Target, a YwbE family protein (possibly a single domain of it): MSLEARAGTEPKRSGTEAEAIGSRRSMDGKNRKDIKPGMKVEIILKRDQKTGKLTEGVVKEILTNSSFHPHGIKVRLADGQVGRVARIVG

Starting nanobody, numbered sequentially along its chain: QVQLQESGGGLVQAGGSLRLSCAASGRTSNIEYMGWFRQAPGKEREFVAAIGVPNGLTKYVDSVKGRFTISRDNSKNTVYLEMNSLKPEDTAVYYCGADVEILDPSGEGYDTMYWGQGTQVTVSS

Predicted structure:
């Protein structure tokens, strides 16, 4: 696959230990394709970034256009709170 | 728009070091993070390292932890990737990326990524 097919959108996977990284990748909320409206997630709100406190909720809207975000895909929860996904619960 | 200019790539022997730089210009006030990705011939582009612009939080892919360090010049929108203990498998084109938040009139932001043109890093045995 040439660079232009995925340029500006996503790294599909790491170049090392893909199986182990792929498992953590699918649950860590960094890949846009792994998150859908209706899923239960834990997010870190902007005010909680220093503490890492997690807020649980249901995804209403995905706010990251890129396929990958190293700090977590930005979402809006059904209750209106906004933050970056730290973990997909279900 | 955001423009990204990489520099610092080159040829180095295994065990050596390089320092990559990436300067952001244009509409830089909404950058959420800047980071580095790499793509070796015949492979997919992979994440390497990132630093949050507002908060300074760093992230690294496991294969570079302890060897690579990302940093940011607070007075400029410039990030650096110090690469130490380089290995032949680090050979790739390294791309700088900037994640930009675009706000709509209601104040809701979406993330959009901008890319540089890349700089070649070649690590010889």
């Amino acid at each position: 696959m040439s660079l232009e097919a995925r340029a500006g959108t996503e790294p599909k996977r790491s170049g090392t230990e893909a199986e182990a990284i792929g498992s953590r990748r699918s649950m860590d909320g960094k890949n846009r394709k792994d998150i859908k409206p209706g899923m239960k997630v834990e997010i870190i709100l902007k005010r909680d970034q220093k503490t890492g406190k997690l807020t649980e909720g249901v995804v209403k809207e995905i706010l990251t256009n890129s396929s990958f975000h190293p700090h977590g895909i930005k979402v809006r929860l059904a209750d209106g709170q906004v933050g970056r996904v730290a973990r997909i619960v279900g | 728009q955001v423009q990204l200019q990489e520099s610092g790539g080159g040829l180095v022997q295994a065990g050596g070091s390089l320092r990559l730089s990436c300067a952001a210009s244009g509409r830089t006030s909404n950058i959420e993070y800047m980071g580095w990705f790499r793509q070796a011939p015949g492979k997919e582009r992979e994440f390497v390292a990132a630093i949050g612009v507002p908060n300074g939080l760093t992230k690294y892919v496991d294969s570079v932890k302890g060897r690579f360090t990302i940093s940011r010049d607070n007075s400029k929108n410039t990030v650096y990737l110090e690469m130490n203990s380089l290995k032949p498998e680090d050979t790739a084109v390294y791309y700088c990326g900037a994640d930009v938040e675009i706000l709509d009139p209601s104040g809701e932001g979406y993330d959009t990524m901008y890319w540089g043109q890349g700089t070649q890093v070649t690590v010889s045995s």

Every structure and binding outcome here comes from prediction, and nothing has been measured.

## Variant 1: position 111

The starting design is the first incumbent, and it has no reliable placement on the target, so its contacts are unknown. What does glutamine in place of Asp111, in the binder's CDR3 loop, do?

Result: Predicted affinity falls. Exchanging the acid for a longer, neutral amide leaves the placement unresolved, with no contacts to explain the drop.

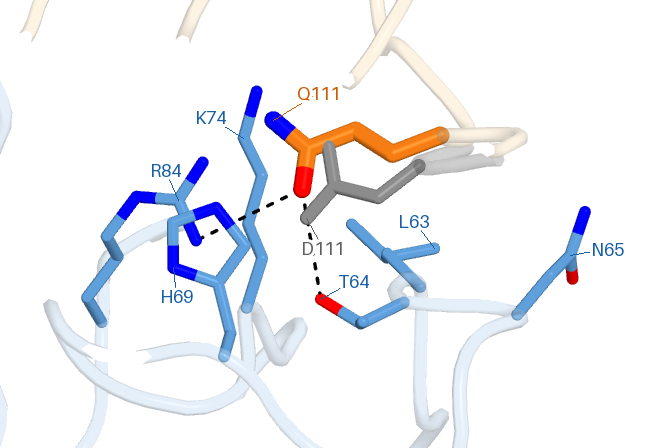
Glutamine in place of Asp111 near target Thr64, Lys74 and Arg84, with the old side chain gray, the new one orange and target residues blue. In every panel, a dashed line is a polar contact in that particular model; the text goes by what most predictions agree on, which may be fewer bonds.

## Variant 2: positions 109 and 110

Neither of these CDR3 residues has a known partner. How does the binder fare with serine in place of Gly109 and phenylalanine in place of Tyr110?

Result: The predicted effect is negative. Serine restricts the backbone and phenylalanine lacks a hydroxyl, but the binding mode stays uncertain and their effects cannot be separated.

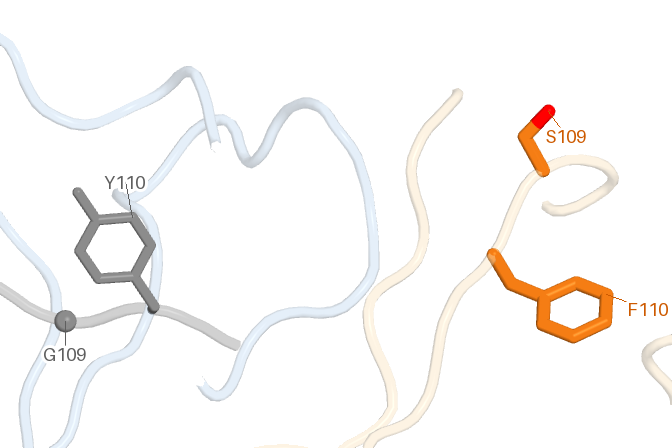
Serine in place of Gly109 and phenylalanine in place of Tyr110, with the old binder overlaid on the new pose and no target residue near enough to draw.

## Variant 3: position 108

Does reversing a CDR3 charge, with arginine in place of Glu108, matter while that residue's contacts are undefined?

Result: Predicted affinity is essentially unchanged. The binder still lacks a dependable position, and the incumbent stays.

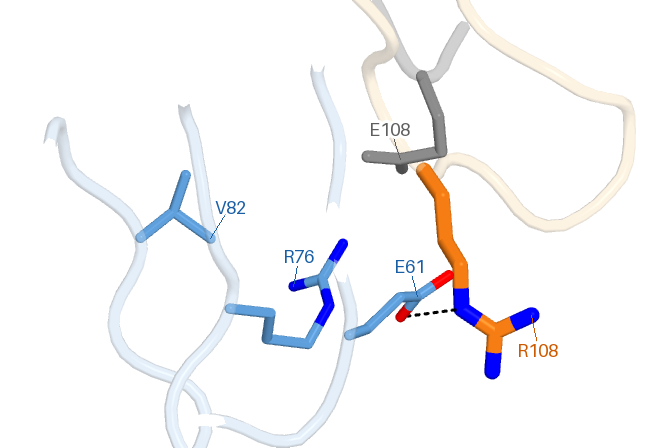
Arginine in place of Glu108, with target Glu61, Arg76 and Val82.

## Variant 4: position 111

The binder's Asp111 still has no assignable contacts. What about a large aromatic side chain, tyrosine, in its place?

Result: Predicted affinity is lower. No trustworthy interface emerges to show why.

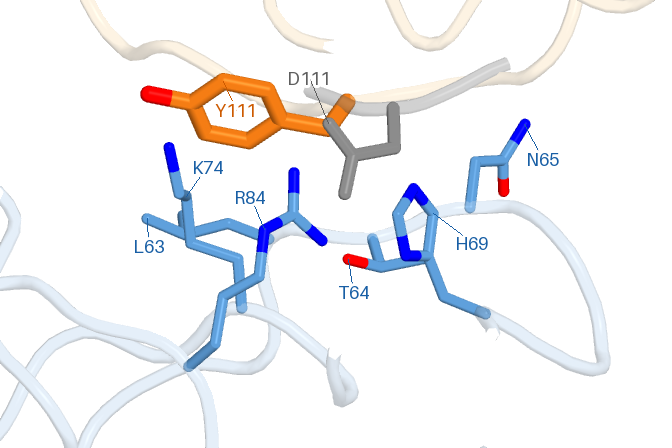
Tyrosine in place of Asp111, with target Leu63, Thr64, Lys74 and Arg84.

## Variant 5: position 112

Serine in place of Thr112, a CDR3 residue with no established partner, keeps a hydroxyl and removes a methyl group. Does so small a change register?

Result: It does, and the predicted effect is negative. With the docking still uncertain, the cause is unknown.

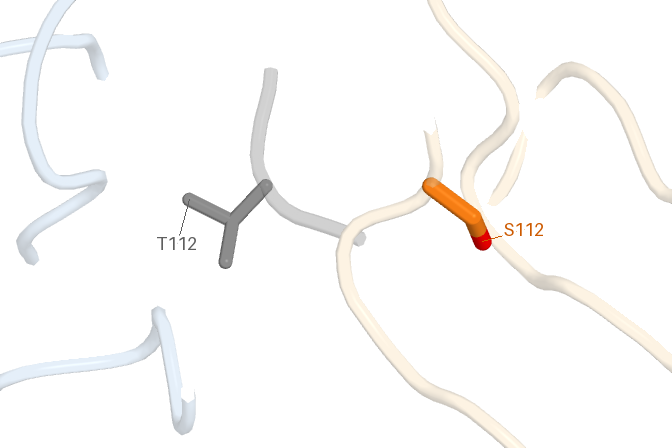
Serine in place of Thr112, with the old binder overlaid on the new pose and no target residue within drawing range.

## Variant 6: positions 32 and 111

Tyrosine in place of Glu32 in CDR1 and glycine in place of Asp111 remove two acids whose contacts are unknown. How does the binder respond?

Result: Predicted affinity falls. The complex remains ill defined, and neither substitution can be singled out.

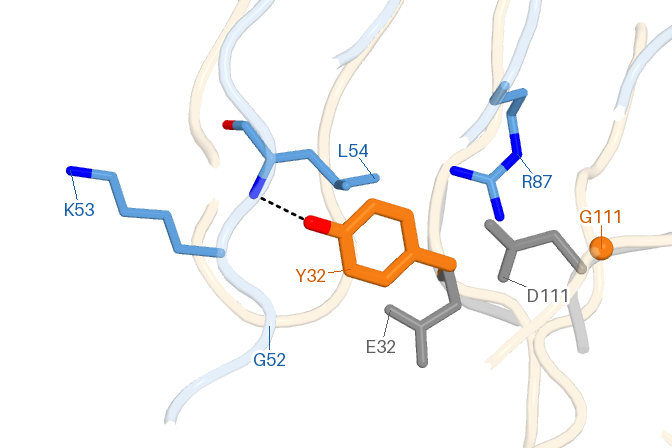
Tyrosine in place of Glu32 and glycine in place of Asp111, with the old binder overlaid on the new pose, and target Gly52, Lys53, Leu54 and Arg87.

## Variant 7: position 111

Glutamate in place of the binder's Asp111, still without known contacts, keeps the charge and adds one methylene group. What follows?

Result: Predicted affinity rises sharply, and this variant becomes the incumbent. The binder now has a well-defined position. Glu111 forms backbone-to-backbone hydrogen bonds with target loop residues Leu63 and Asn65, hydrogen bonds to Thr64, and lies against Thr64 and Lys74. It also makes salt bridges with Lys74 and Arg84 on the target's strands.

Both reach and charge seem necessary. Aspartate has the charge but is shorter, while glutamine has the length but no charge.

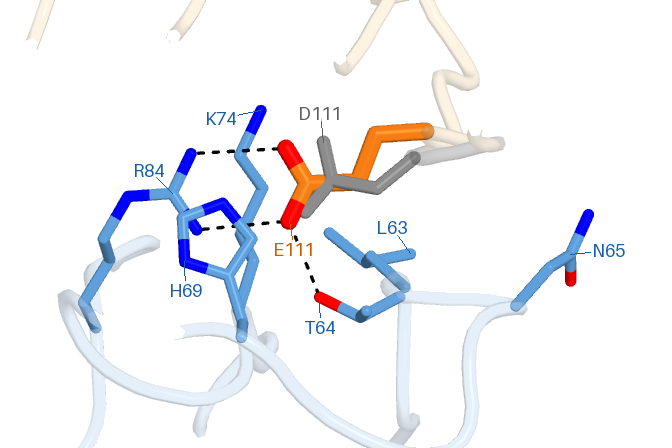
Glutamate in place of Asp111, with target Leu63, Thr64, Asn65, Lys74 and Arg84.

## Variant 8: position 112

In the incumbent, Thr112 only grazes target Asn65 and Ser66. What does aspartate in its place do?

Result: The predicted effect is negative, so Thr112 stays. Asp112 rests against Asn65 without a hydrogen bond. In this arrangement, its charge may sit near the interface with too little compensation.

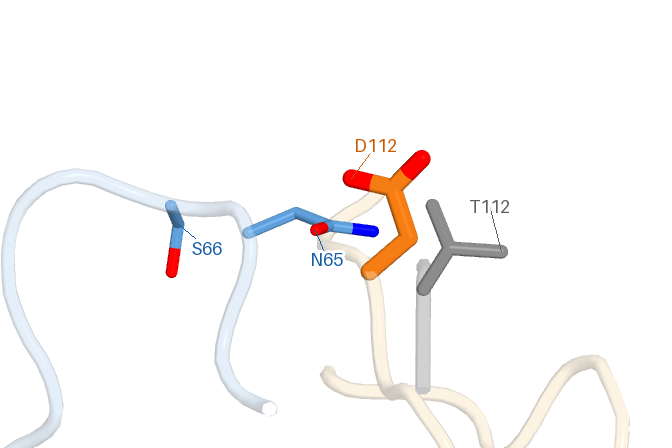
Aspartate in place of Thr112, with target Asn65 and Ser66.

## Variant 9: positions 99 and 107

In CDR3, Asp99 hydrogen bonds to target His69, while Gly107 makes no lasting contact. What happens with tyrosine in place of Asp99 and serine in place of Gly107?

Result: Predicted affinity is much higher, and both substitutions pass into the new incumbent. The binder repositions. Tyr99 lies against target Phe68, His69 and Pro70 and hydrogen bonds to the Phe68 backbone. Elsewhere, binder Tyr33 gains contact with target Arg84, and binder Leu57 with target Gln49.

An aromatic side chain plausibly suits this ring-rich target loop, and Ser107 has no lasting contact. Still, the substitutions arrive together, so neither can take sole credit.

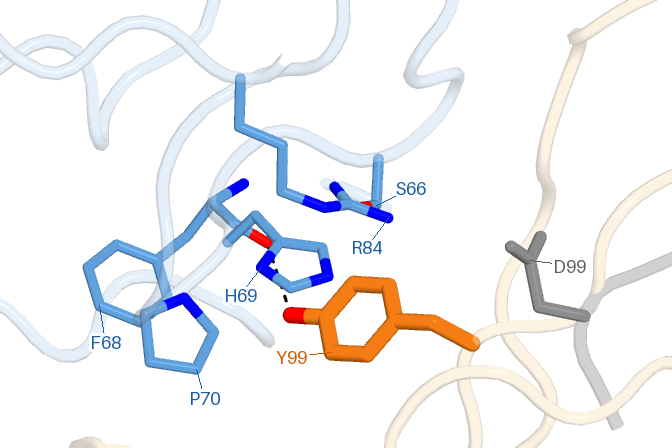
Tyrosine in place of Asp99, with target Phe68, His69 and Pro70.

## Variant 10: positions 57 and 111

Leu57 in CDR2 touches target Gln49 and makes a backbone hydrogen bond to His71. Binder Glu111 holds the target's Leu63 to Asn65 stretch, touches Lys74 and pairs with Arg84. What do serine in place of Leu57 and aspartate in place of Glu111 do together?

Result: Predicted affinity falls steeply, and the binder loses its defined position. Shortening either side chain could break contacts, and this variant cannot apportion the loss.

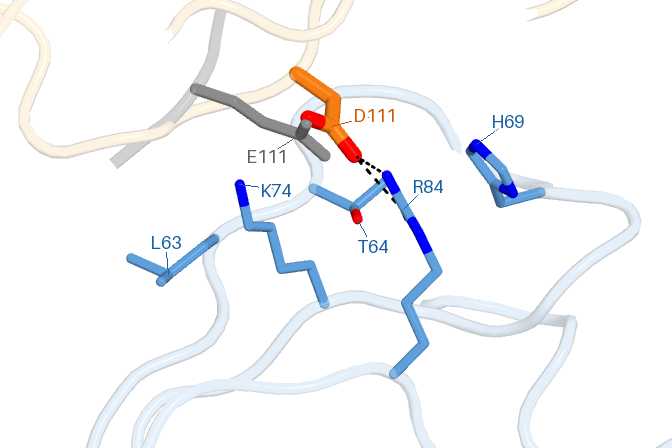
Aspartate in place of Glu111, with target Leu63, Thr64, Lys74 and Arg84.

## Variant 11: position 59

Lys59 in CDR2 leans on target His71 and sits near the like charge of target Lys30. How does uncharged leucine in its place fare?

Result: The predicted effect is strongly negative. Leu59 touches Pro70 instead of His71, and the binder moves. Lysine's long chain against His71 may be worth more than relief from repulsion, so a nearby like charge is not enough reason to replace a residue.

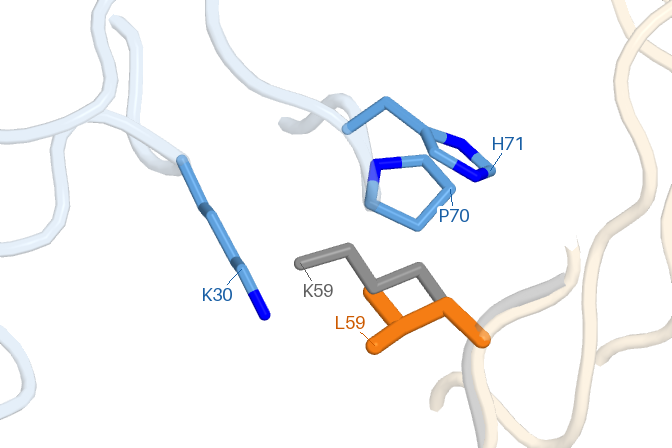
Leucine in place of Lys59, with the old binder overlaid on the new pose, and target Lys30, Pro70 and His71.

## Variant 12: position 99

Binder Tyr99 covers target Phe68, His69 and Pro70 and hydrogen bonds to the Phe68 backbone. What changes with phenylalanine, the same ring without the hydroxyl, in its place?

Result: Predicted affinity is far lower. Phe99 touches the same residues, but the hydrogen bond is gone and the binder settles differently. The hydroxyl probably fixes the ring in position. Aspartate offered a hydrogen bond and phenylalanine offers a ring, whereas tyrosine supplies both.

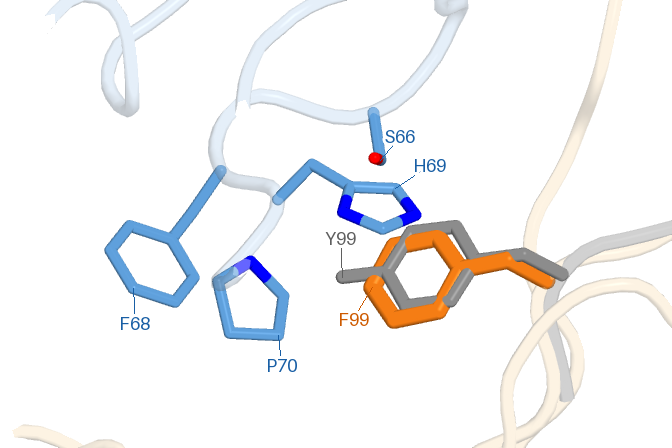
Phenylalanine in place of Tyr99, with target Ser66, Phe68, His69 and Pro70.

## Variant 13: position 33

Tyr33 in CDR1 contacts target His69, His71 and Arg84. What does leucine in its place do?

Result: Predicted affinity falls. Leu33 keeps both histidines and picks up Pro70, but it loses Arg84 and the binder's orientation changes. A long, flat ring is probably better able to span the histidines and the arginine.

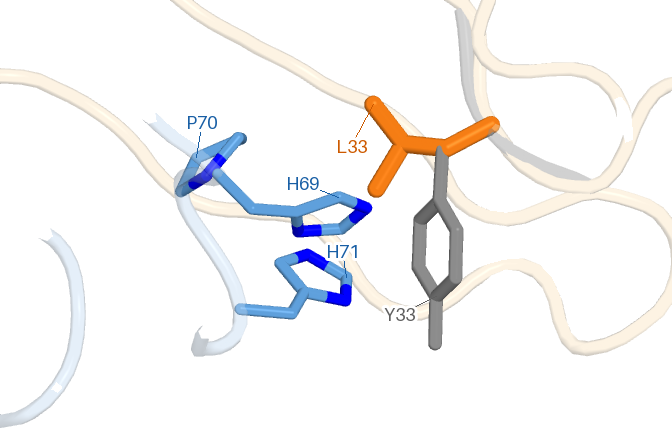
Leucine in place of Tyr33, with the old binder overlaid on the new pose, and target His69, Pro70 and His71.

## Variant 14: position 111

Binder Glu111 hydrogen bonds along target Leu63 to Asn65, lies against Lys74 and forms a salt bridge with Arg84. How does methionine, similarly long but nonpolar, do in its place?

Result: The predicted effect is large and negative, and no reliable binding mode remains. Methionine cannot form the salt bridge, which suggests, as glutamine did, that length alone is insufficient.

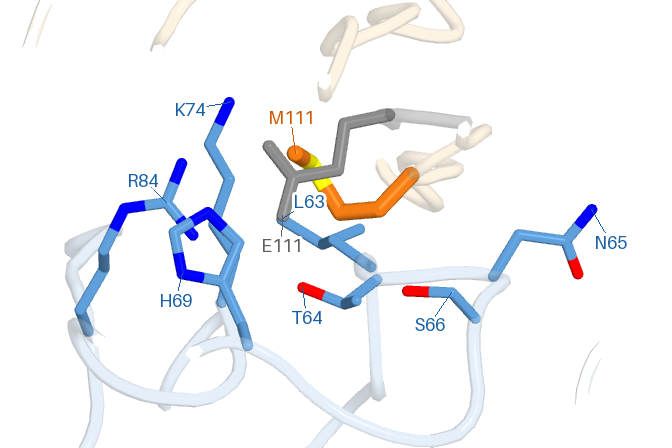
Methionine in place of Glu111, overlaid on the earlier design's pose, with target Thr64, Lys74 and Arg84.

## Variant 15: position 111

Now aspartate in place of Glu111 comes alone, with binder Leu57 intact. Can it serve the same target partners, Leu63 to Asn65, Lys74 and Arg84?

Result: Predicted affinity is much lower, and the placement again becomes uncertain. This substitution alone could account for the loss in variant 10. The shorter acid probably cannot reach Arg84 while its backbone stays paired with the target loop.

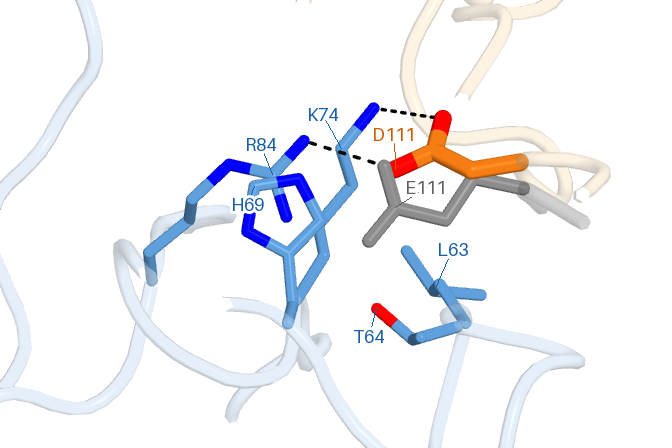
Aspartate in place of Glu111, with target Leu63, Thr64, His69, Lys74 and Arg84.

## Variant 16: position 57

Binder Leu57 rests on Gln49, in a target helix, and makes a backbone hydrogen bond to His71. What does the smaller, more polar threonine do in its place?

Result: The predicted effect is negative. Thr57 merely brushes His71, and both earlier interactions disappear. Leucine's longer nonpolar side chain likely fills the gap to Gln49.

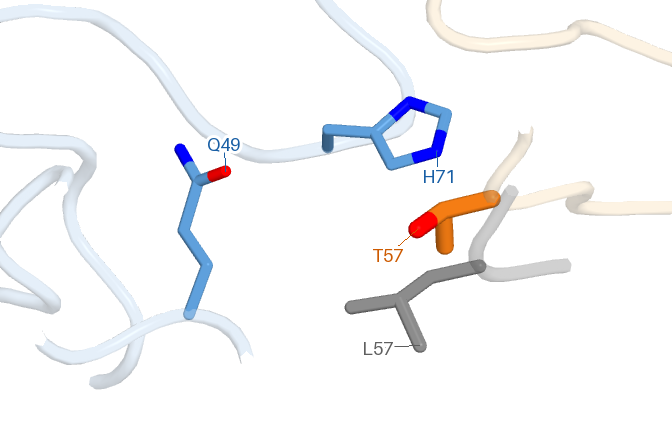
Threonine in place of Leu57, with target Gln49 and His71.

## Variant 17: position 109

Gly109 in CDR3 makes a backbone hydrogen bond to target Lys74. What happens with arginine in its place?

Result: Predicted affinity falls. Arg109 only skims target Leu63, the Lys74 bond is lost, and the binder moves. Binder Glu108 trades its backbone hydrogen bond to target Arg76 for a salt bridge, but also approaches the like charge of target Glu61. Binder Glu111 no longer lies against Thr64 and Lys74. Bulk, charge or lost flexibility could each be disturbing the loop.

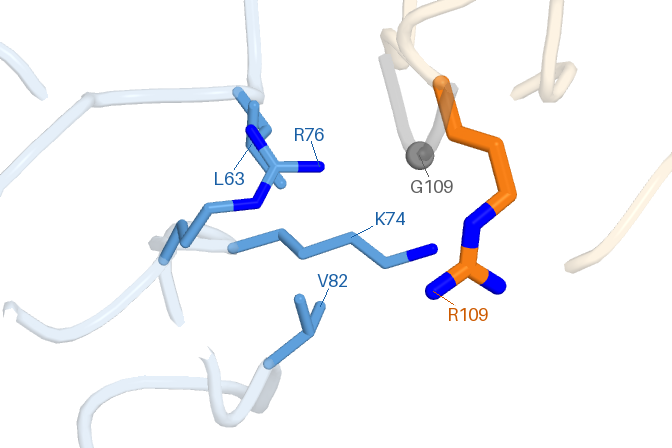
Arginine in place of Gly109, with target Leu63, Lys74, Arg76 and Val82.

## Variant 18: position 109

Alanine in place of the binder's Gly109 adds only a methyl group to the residue whose backbone bonds to target Lys74. What is the effect?

Result: Predicted affinity is lower. Ala109 makes only glancing contact with Leu63 and Lys74, without the hydrogen bond. Binder Glu111 gains a hydrogen bond to target His69 but again loses its snug fit against Thr64 and Lys74. Since small and large side chains cause similar losses, the loop probably needs glycine's compactness or backbone freedom.

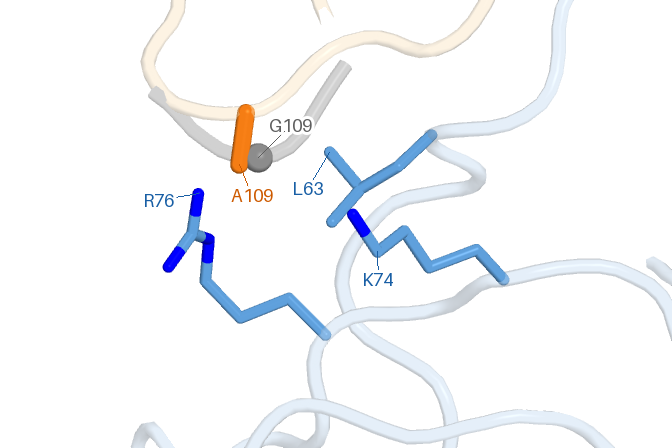
Alanine in place of Gly109, with target Leu63, Lys74 and Arg76.

## Variant 19: position 112

In the incumbent, which carries Tyr99 and Ser107, Thr112 has just a faint contact with target Asn65. What does aspartate in its place do in this setting?

Result: Predicted affinity rises, and the variant becomes the incumbent. Asp112 hydrogen bonds to Asn65, although binder Met113 loses contact with target Ser66. In variant 8, the same substitution made no such bond and lowered predicted affinity. The repositioning in variant 9 may have brought the groups into alignment, so a rejected substitution can merit another test once the interface changes.

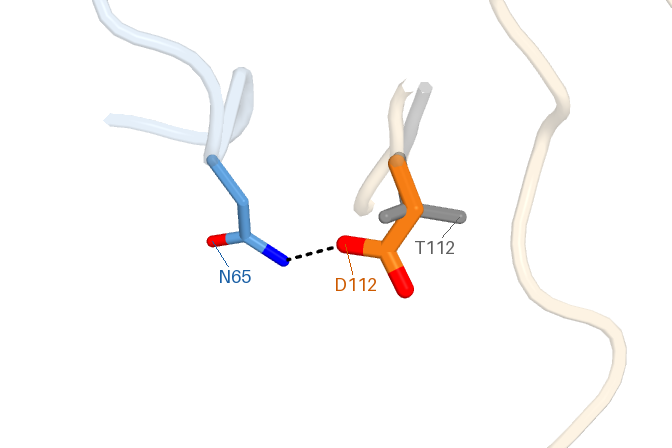
Aspartate in place of Thr112, with target Asn65.

## What this target wants

The best design overall has Tyr99, Ser107, Glu111 and Asp112 as its substitutions, a confidently modelled interface and far higher predicted affinity than the start.

Its sequence: QVQLQESGGGLVQAGGSLRLSCAASGRTSNIEYMGWFRQAPGKEREFVAAIGVPNGLTKYVDSVKGRFTISRDNSKNTVYLEMNSLKPEDTAVYYCGAYVEILDPSSEGYEDMYWGQGTQVTVSS

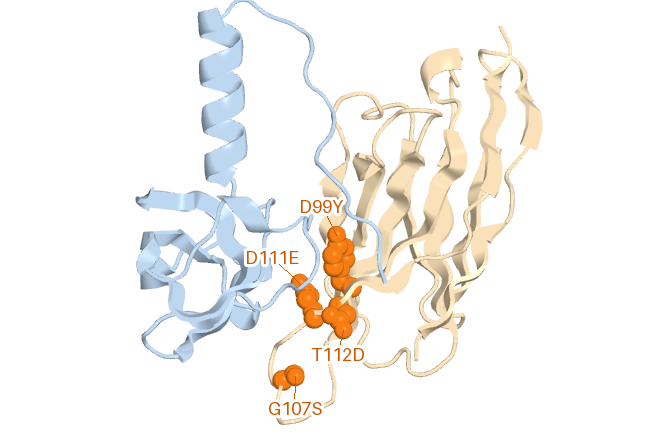
The whole final complex, with the target pale blue, the binder pale orange and side chains that differ from the start as orange spheres.

Above all, the predictions favor glutamate at binder position 111, where it pairs its backbone with target Leu63 and Asn65, hydrogen bonds to Thr64 and reaches Arg84. Beside it they favor glycine at 109, bonded to target Lys74, and, with Tyr99 and Ser107 present, aspartate at 112, bonded to target Asn65. Binder Glu32 and Glu101 add salt bridges to the target's basic patch, though neither was tested alone.

The target loop from Phe68 to His71 is predicted to prefer aromatic rings and long side chains. On the binder, that means tyrosine at 99 with its hydroxyl, tyrosine at 33 extending to Arg84, lysine at 59 against Pro70 and His71, and leucine at 57 reaching neighboring Gln49. Framework residues Phe37 and Phe47, never varied, also cover target Phe68.

The predictions argue against shortening or neutralizing the binder's Glu111, adding a side chain at 109, removing the Tyr99 hydroxyl, shrinking Tyr33 or Leu57, and trading Lys59 for leucine just to escape a like charge.